Researcher: The target is an EVE domain-containing protein from Chloroflexota, possibly just one domain of it: MPRNYWMVVTSLENHRITCRNDFSVQGFRESLRKRVERMEVGDRMLFYLSPEQQFPASATVTSTFFIDHTEIWVPRSGQEVYPYRVHIEQVALLKEEEFLDAREIGPRMEYVKKWTPELWPLAFFGDLHLIPKKDFALIEDEMKKAESFK

The starting minibinder is: MEHIVSVFGLSVTEEDVEKNPDKVAQIAKERIKKRLGIKLDEKHLKVVVNVFLHALRNELSNEETLELFAFFLNMAFGLDIKLTLEDDNAQ

Co-folded model of the target and the binder:
Amino acid sequence: MPRNYWMVVTSLENHRITCRNDFSVQGFRESLRKRVERMEVGDRMLFYLSPEQQFPASATVTSTFFIDHTEIWVPRSGQEVYPYRVHIEQVALLKEEEFLDAREIGPRMEYVKKWTPELWPLAFFGDLHLIPKKDFALIEDEMKKAESFK
Amino acid sequence: MEHIVSVFGLSVTEEDVEKNPDKVAQIAKERIKKRLGIKLDEKHLKVVVNVFLHALRNELSNEETLELFAFFLNMAFGLDIKLTLEDDNAQ
């Protein structure tokens, strides 16, 4: 049973790497260890691309966390290897031309509404967020609609 | 153990911000003006409170919190500044 709904902020480059790695694992930097330790099998993930401001995919967590220092992703800064990881399984995975524009759908999220409209991108600052189930469902339902027009 | 954010010479917890939001915002306003030359008005102070709460609830590092403040200030004032922990500690 899903318990938590996570939003993962990543780059287009790292999203492409995750896709090439069979969309099977997601990694996090050391500072997020305590939050990654809370992840359980059946938790859900929504992916968000910064700075592109797009929603490309959703997934389900299929393992508890593990530590692996094998280099997979490109660090945003410094020499991060994202060693705190979980296994995942894709649910919605859009082609790049199908990515949802967060500028259009983001303002409908409960998670975003506490910010003034011109500053809405501040809501997504940080690599890992816990979002309301309602917001997750809103975005994933729109992704599934976009996916069906392939 | 409660998360602490330390930026602009100001150290706060979520409880500090929730119990004394106007005090926290006013100190931050004074420090940002002194260190950066940026004058915040009343609408910006509400955003400052939300920035601190966001950083505390998401357990952002001091460096990440400075990045978030830079993101806010750049958007609000049309700037292109970077705030680093090294520079913040030097002031």
């Amino acid at each position: 049973m899903p318990r938590n709904y996570w939003m993962v902020v990543t780059s287009l480059e790292n999203h492409r790497i995750t896709c090439r790695n069979d969309f099977s694992v997601q990694g996090f930097r050391e500072s997020l260890r305590k939050r990654v330790e809370r992840m359980e099998v059946g938790d859900r993930m929504l992916f968000y691309l910064s700075p592109e401001q797009q929603f490309p995919a959703s997934a389900t967590v299929t393992s508890t966390f593990f530590i692996d220092h094998t280099e997979i992703w490109v660090p945003r800064s410094g020499q991060e290897v994202y060693p705190y990881r979980v296994h995942i399984e894709q649910v919605a995975l859009l082609k790049e031309e199908e990515f949802l524009d967060a500028r259009e759908i983001g303002p409908r999220m409960e998670y975003v509404k506490k910010w003034t409209p011109e500053l809405w991108p501040l809501a997504f600052f940080g690599d890992l967020h816990l979002i309301p189930k309602k917001d997750f469902a809103l975005i994933e339902d729109e992704m599934k609609k976009a996916e069906s027009f392939k | 153990m409660e998360h602490i954010v330390s930026v602009f010479g100001l150290s706060v917890t979520e409880e500090d911000v929730e119990k004394n939001p106007d005090k926290v915002a006013q100190i931050a306003k004074e420090r940002i003006k002194k260190r950066l030359g940026i004058k915040l008005d009343e609408k910006h102070l509400k955003v400052v409170v939300n920035v601190f709460l966001h950083a505390l609830r998401n357990e952002l590092s001091n460096e990440e919190t400075l990045e978030l403040f830079a993101f806010f200030l750049n958007m609000a004032f049309g700037l292109d500044i970077k705030l680093t922990l090294e520079d913040d500690n030097a002031q």

Modeller: All the structures and binding outcomes here are predictions, with no measurements behind them.

Researcher: The first trial is R57N, in the binder's helix 3, where the arginine sits near the target's K114. What happens?

Modeller: The swap is predicted to improve binding, and this design becomes the reference for what follows. N57 makes no steady target contact, so the gain probably comes from removing repulsion between positive charges.

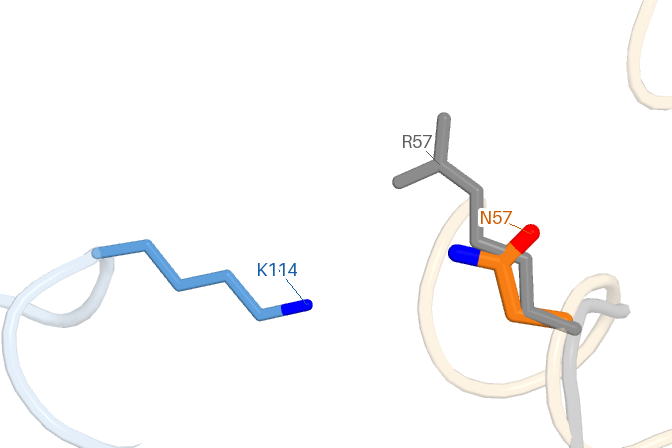
R57N beside the target's K114, with the old side chain gray, the new one orange and target residues blue. Throughout, dashed lines are the polar contacts of just the one model drawn; the discussion ignores those that don't recur across predictions.

Researcher: What about F72V? That helix 4 phenylalanine rests against the target's L119 and L122.

Modeller: It is predicted to impair binding severely, so the reference stays. No reliable bound arrangement emerges. Valine is probably too short to cover those leucines.

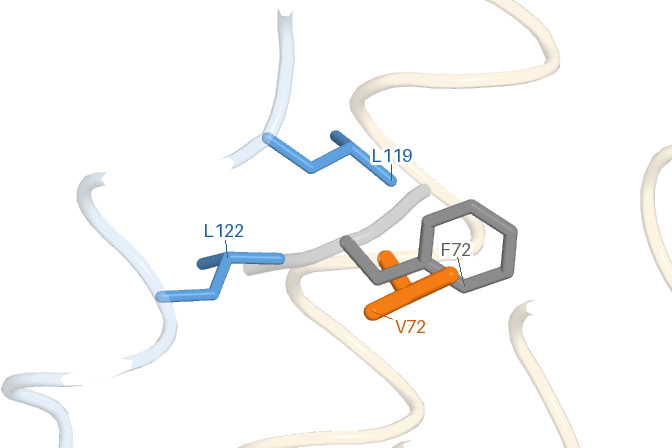
F72V with the target's L119 and L122.

Researcher: V47, in helix 3, also touches the target's L119. How does V47E fare?

Modeller: Predicted binding improves, and the swap is kept. Glutamate still lies against L119 and adds a hydrogen bond to the target's T116 backbone, which may explain the gain. Meanwhile, the binder's N58 loses its backbone hydrogen bond to the target's R35.

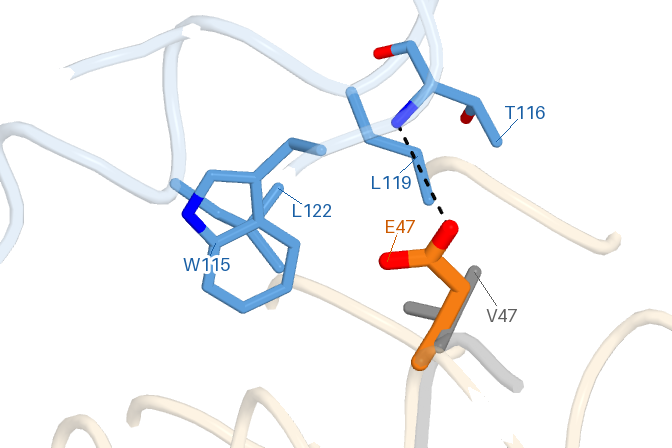
V47E with the target's W115, T116, L119 and L122.

Researcher: N58, at the end of helix 3, still hydrogen-bonds to the target's R35 through its side chain. And N58K?

Modeller: That is predicted to be advantageous and joins the reference. The backbone hydrogen bond to R35 returns, but lysine also puts a positive charge near that arginine, so the contacts don't fully explain the result.

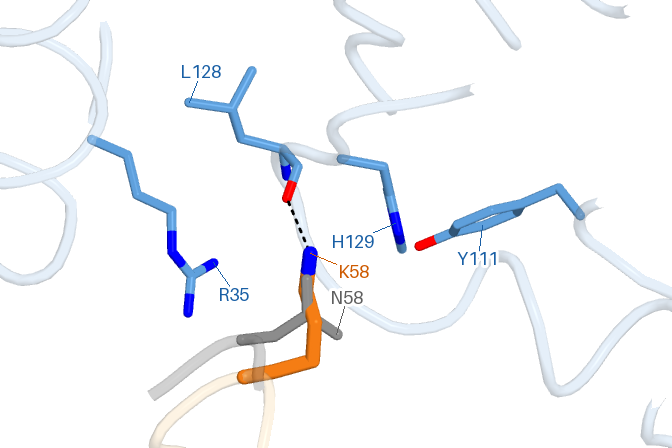
N58K with the target's R35, Y111, L128 and H129.

Researcher: What does F72Y do to the ring lying on the target's L119 and L122?

Modeller: It is predicted to be tolerated, without a gain, so F72 stays. Tyrosine touches both leucines, suggesting that the ring is what matters. Elsewhere, the binder's K58 meets the target's H129, while the binder's E47 loses its bond to the target's T116 and nears the like-charged E118.

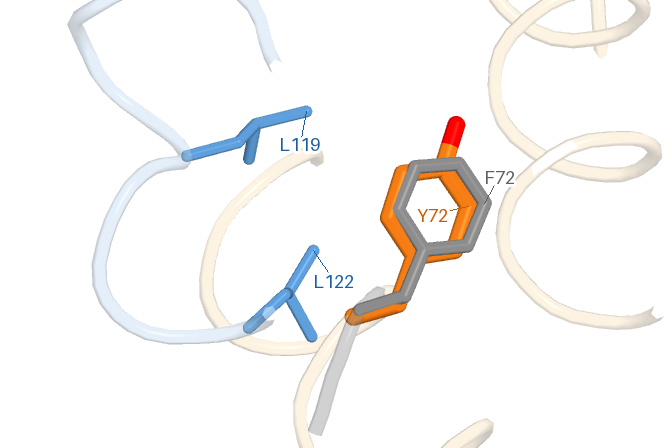
F72Y with the target's L119 and L122.

Researcher: In the reference, E47 bonds to the target's T116 backbone and touches L119. What about E47Y?

Modeller: A large loss of binding is predicted, and glutamate stays. Tyrosine hydrogen-bonds to the target's T116 and E118 and lies against T116 and L119. Those contacts look reasonable and don't account for the loss, though the ring may be too bulky here.

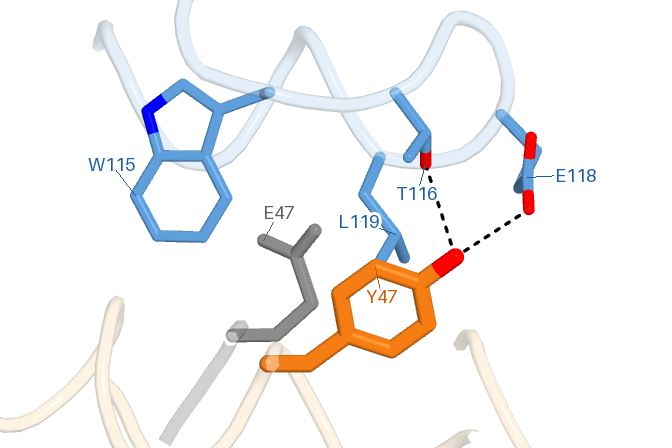
E47Y with the target's W115, T116, E118 and L119.

Researcher: E67, in helix 4, leans on the target's F125. How does E67L do?

Modeller: It is predicted to be highly damaging and is dropped. The binder finds no dependable placement. Leucine would seem to suit a phenylalanine neighbor, so that contact alone offers no explanation.

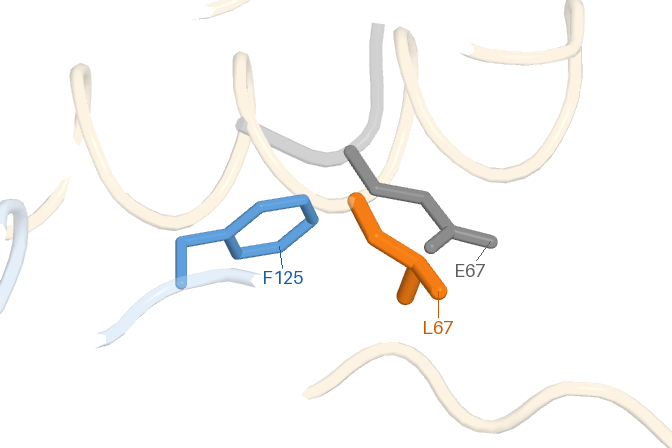
E67L laid onto the earlier design's pose, with the target's F125.

Researcher: E59, in the loop between helices 3 and 4, has no steady target contact. What does E59P do?

Modeller: It is predicted to impair binding sharply, so the reference holds. The complex becomes uncertain. Proline restricts the backbone and lacks an amide hydrogen, so it may distort the turn connecting the binding helices.

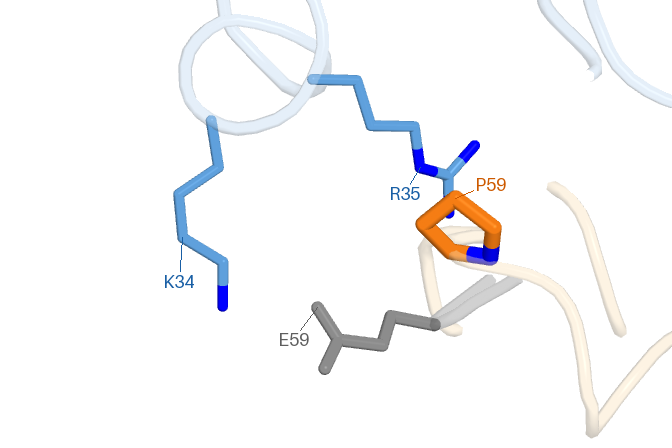
E59P laid onto the earlier design's pose, with the target's K34 and R35.

Researcher: Next is L68F, in helix 4, where the leucine touches the target's F125.

Modeller: Predicted binding is about the same, and leucine stays. The ring reaches the target's W115 and L122 as well as F125, and the binder's K58 meets the target's H129. The extra contact apparently brings no net benefit.

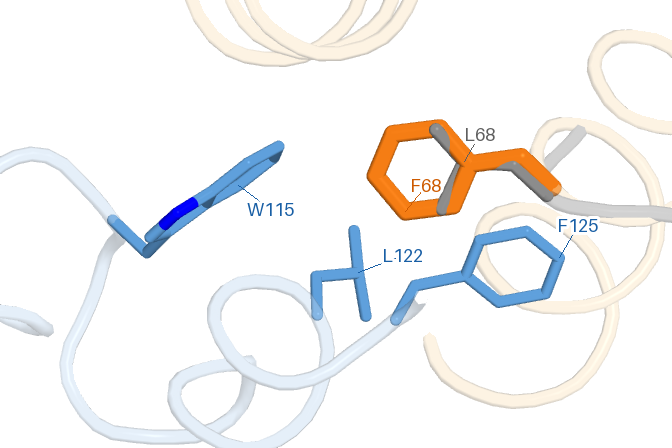
L68F with the target's W115, L122 and F125.

Researcher: M75, further along helix 4, covers the target's L119 and P121. What about M75S?

Modeller: The swap is predicted to be very damaging, and we keep methionine. Serine only grazes L119, and the binder's E47 loses its bond to the target's T116. A small polar side chain probably leaves this nonpolar patch uncovered.

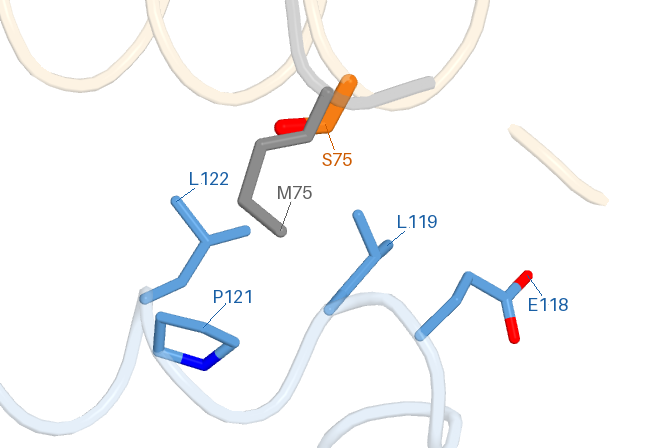
M75S with the target's E118, L119, P121 and L122.

Researcher: E64, in helix 4, forms a salt bridge with the target's R29. What happens with E64N?

Modeller: Binding is predicted to suffer greatly, so the reference is unchanged. No convincing complex forms. Asparagine is shorter and neutral, and losing the charge pair is the likely cost.

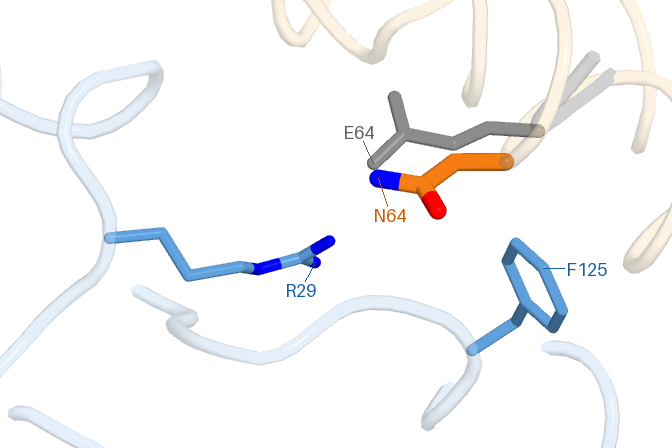
E64N laid onto the earlier design's pose, with the target's R29 and F125.

Researcher: And E64R, reversing the charge that faces the target's R29?

Modeller: This is predicted to impair binding heavily and is set aside. The binder shifts position, with R64 against the target's F125 and the salt bridge gone. Both replacements suggest that R29 needs an acidic partner.

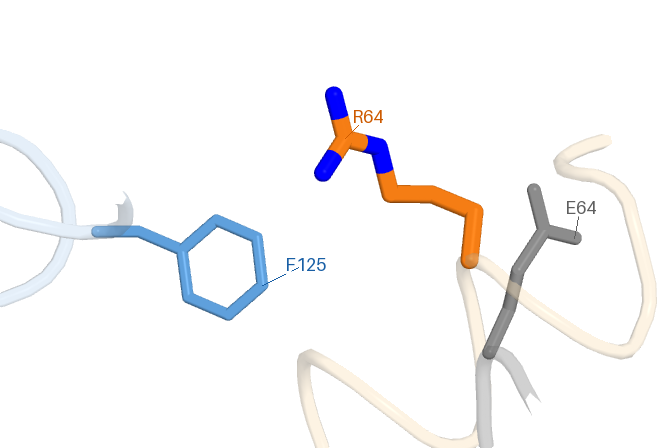
E64R with the target's F125, the old binder laid onto the new pose.

Researcher: K58 bonds through its backbone to the target's R35, with their positive charges close together. How does K58H fare?

Modeller: It is predicted to improve binding, giving a new reference. Histidine hydrogen-bonds to R35 and nestles against both it and the target's H129. The binder's N57 gains a backbone bond to R35, and its L68 reaches the target's L122. A mostly neutral ring plausibly adds packing while easing repulsion.

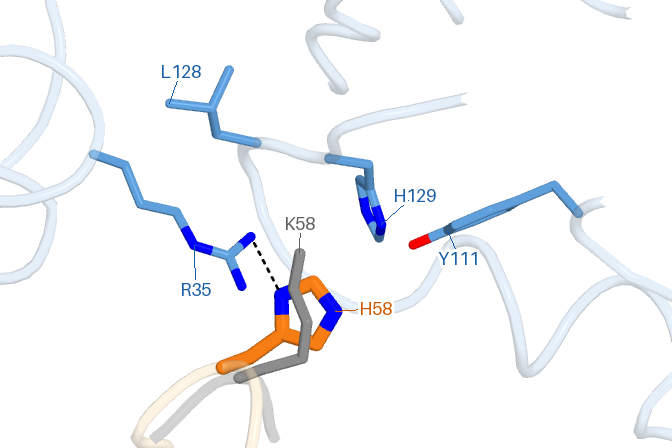
K58H with the target's R35, Y111, L128 and H129.

Researcher: N50, in helix 3, hydrogen-bonds to the target's K114 backbone and touches W115. What about N50Y?

Modeller: That is predicted to be damaging, so asparagine stays. Tyrosine lies against K114 and W115 but loses the hydrogen bond. The binder's E47 also loses its bond to the target's T116, and its L68 leaves the target's L122. The larger ring may unsettle the fit.

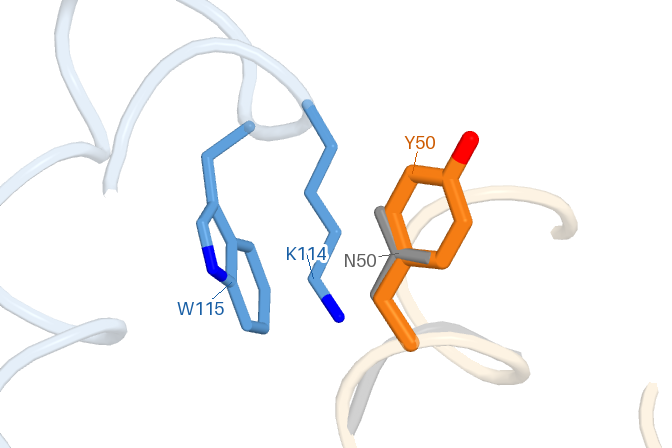
N50Y with the target's K114 and W115.

Researcher: The loop residue L60 rests on the target's F125. What does L60K do?

Modeller: It is predicted to impair binding badly and is not kept. The binder's placement becomes unreliable. A charged side chain is probably a poor substitute for leucine beside that aromatic ring.

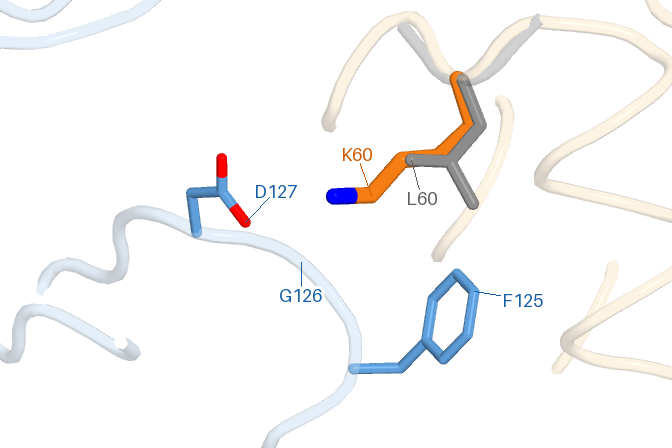
L60K laid onto the earlier design's pose, with the target's F125, G126 and D127.

Researcher: What about E67F, replacing the glutamate that leans on the target's F125?

Modeller: The swap is predicted to be severely damaging, so E67 stays. There is no trustworthy bound arrangement. With leucine faring similarly, the glutamate's charge or polarity may matter, though its contacts don't show how.

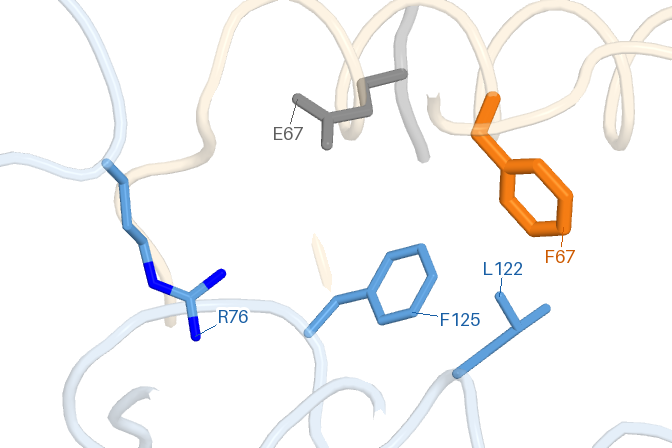
E67F with the target's R76, L122 and F125.

Researcher: L68 now touches the target's L122 and F125. How does L68W do?

Modeller: A steep drop in binding is predicted, and the reference stands. Tryptophan touches the target's W115, L122 and F125, and the binder's F71 reaches F125. However, the binder's H54 loses its contact with the target's A123 and its hydrogen bond to the F125 backbone, while the binder's N57 lets go of the target's R35. Since phenylalanine is tolerated, tryptophan probably exceeds the available room.

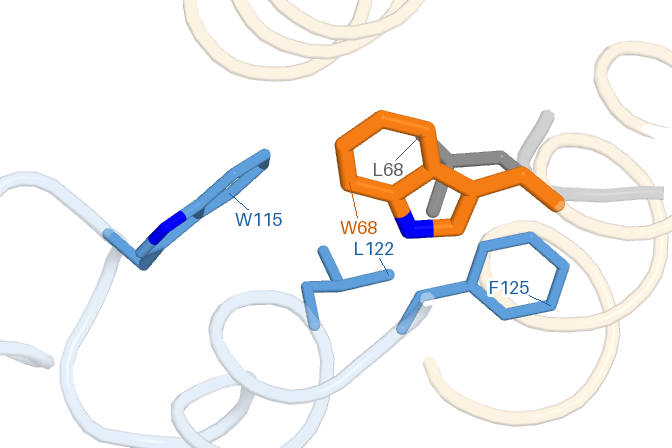
L68W with the target's W115, L122 and F125.

Researcher: Which design is best overall?

Modeller: The one carrying V47E, R57N and N58H, the last reached through lysine. Its modelled interface is confident, and it is predicted to bind far better than the start: MEHIVSVFGLSVTEEDVEKNPDKVAQIAKERIKKRLGIKLDEKHLKEVVNVFLHALNHELSNEETLELFAFFLNMAFGLDIKLTLEDDNAQ

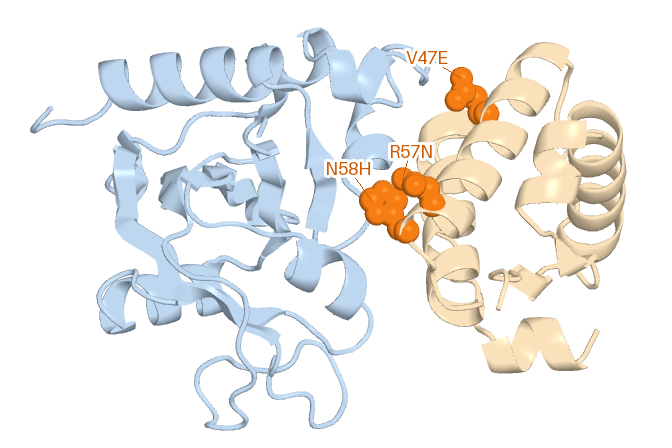
The final complex, with the target pale blue, the binder pale orange and side chains that differ from the start as orange spheres.

Researcher: What does this target want from a binder?

Modeller: The predictions favor nonpolar cover for the target's L119, P121, L122 and F125. On the binder, that means an aromatic ring at 72, methionine at 75, leucine at 60, and leucine or phenylalanine at 68. The binder's F71, V51 and H54 also sit in the interface, though no swap tests them.

Around that patch, the predictions favor polar partners: glutamate at binder position 47 for the target's T116 backbone, asparagine at 50 for its K114 backbone, histidine at 58 for its R35 and H129, and glutamate at 64 for its R29. The binder also does best with neutral asparagine at 57 and glutamate at 67.

They argue against arginine at binder position 57, losing the acid at 64, lysine at 60, proline at 59, hydrophobic replacements at 67, and small side chains at 72 or 75. Tyrosine at 47 or 50 and tryptophan at 68 are also disfavored, even though they touch more of the target.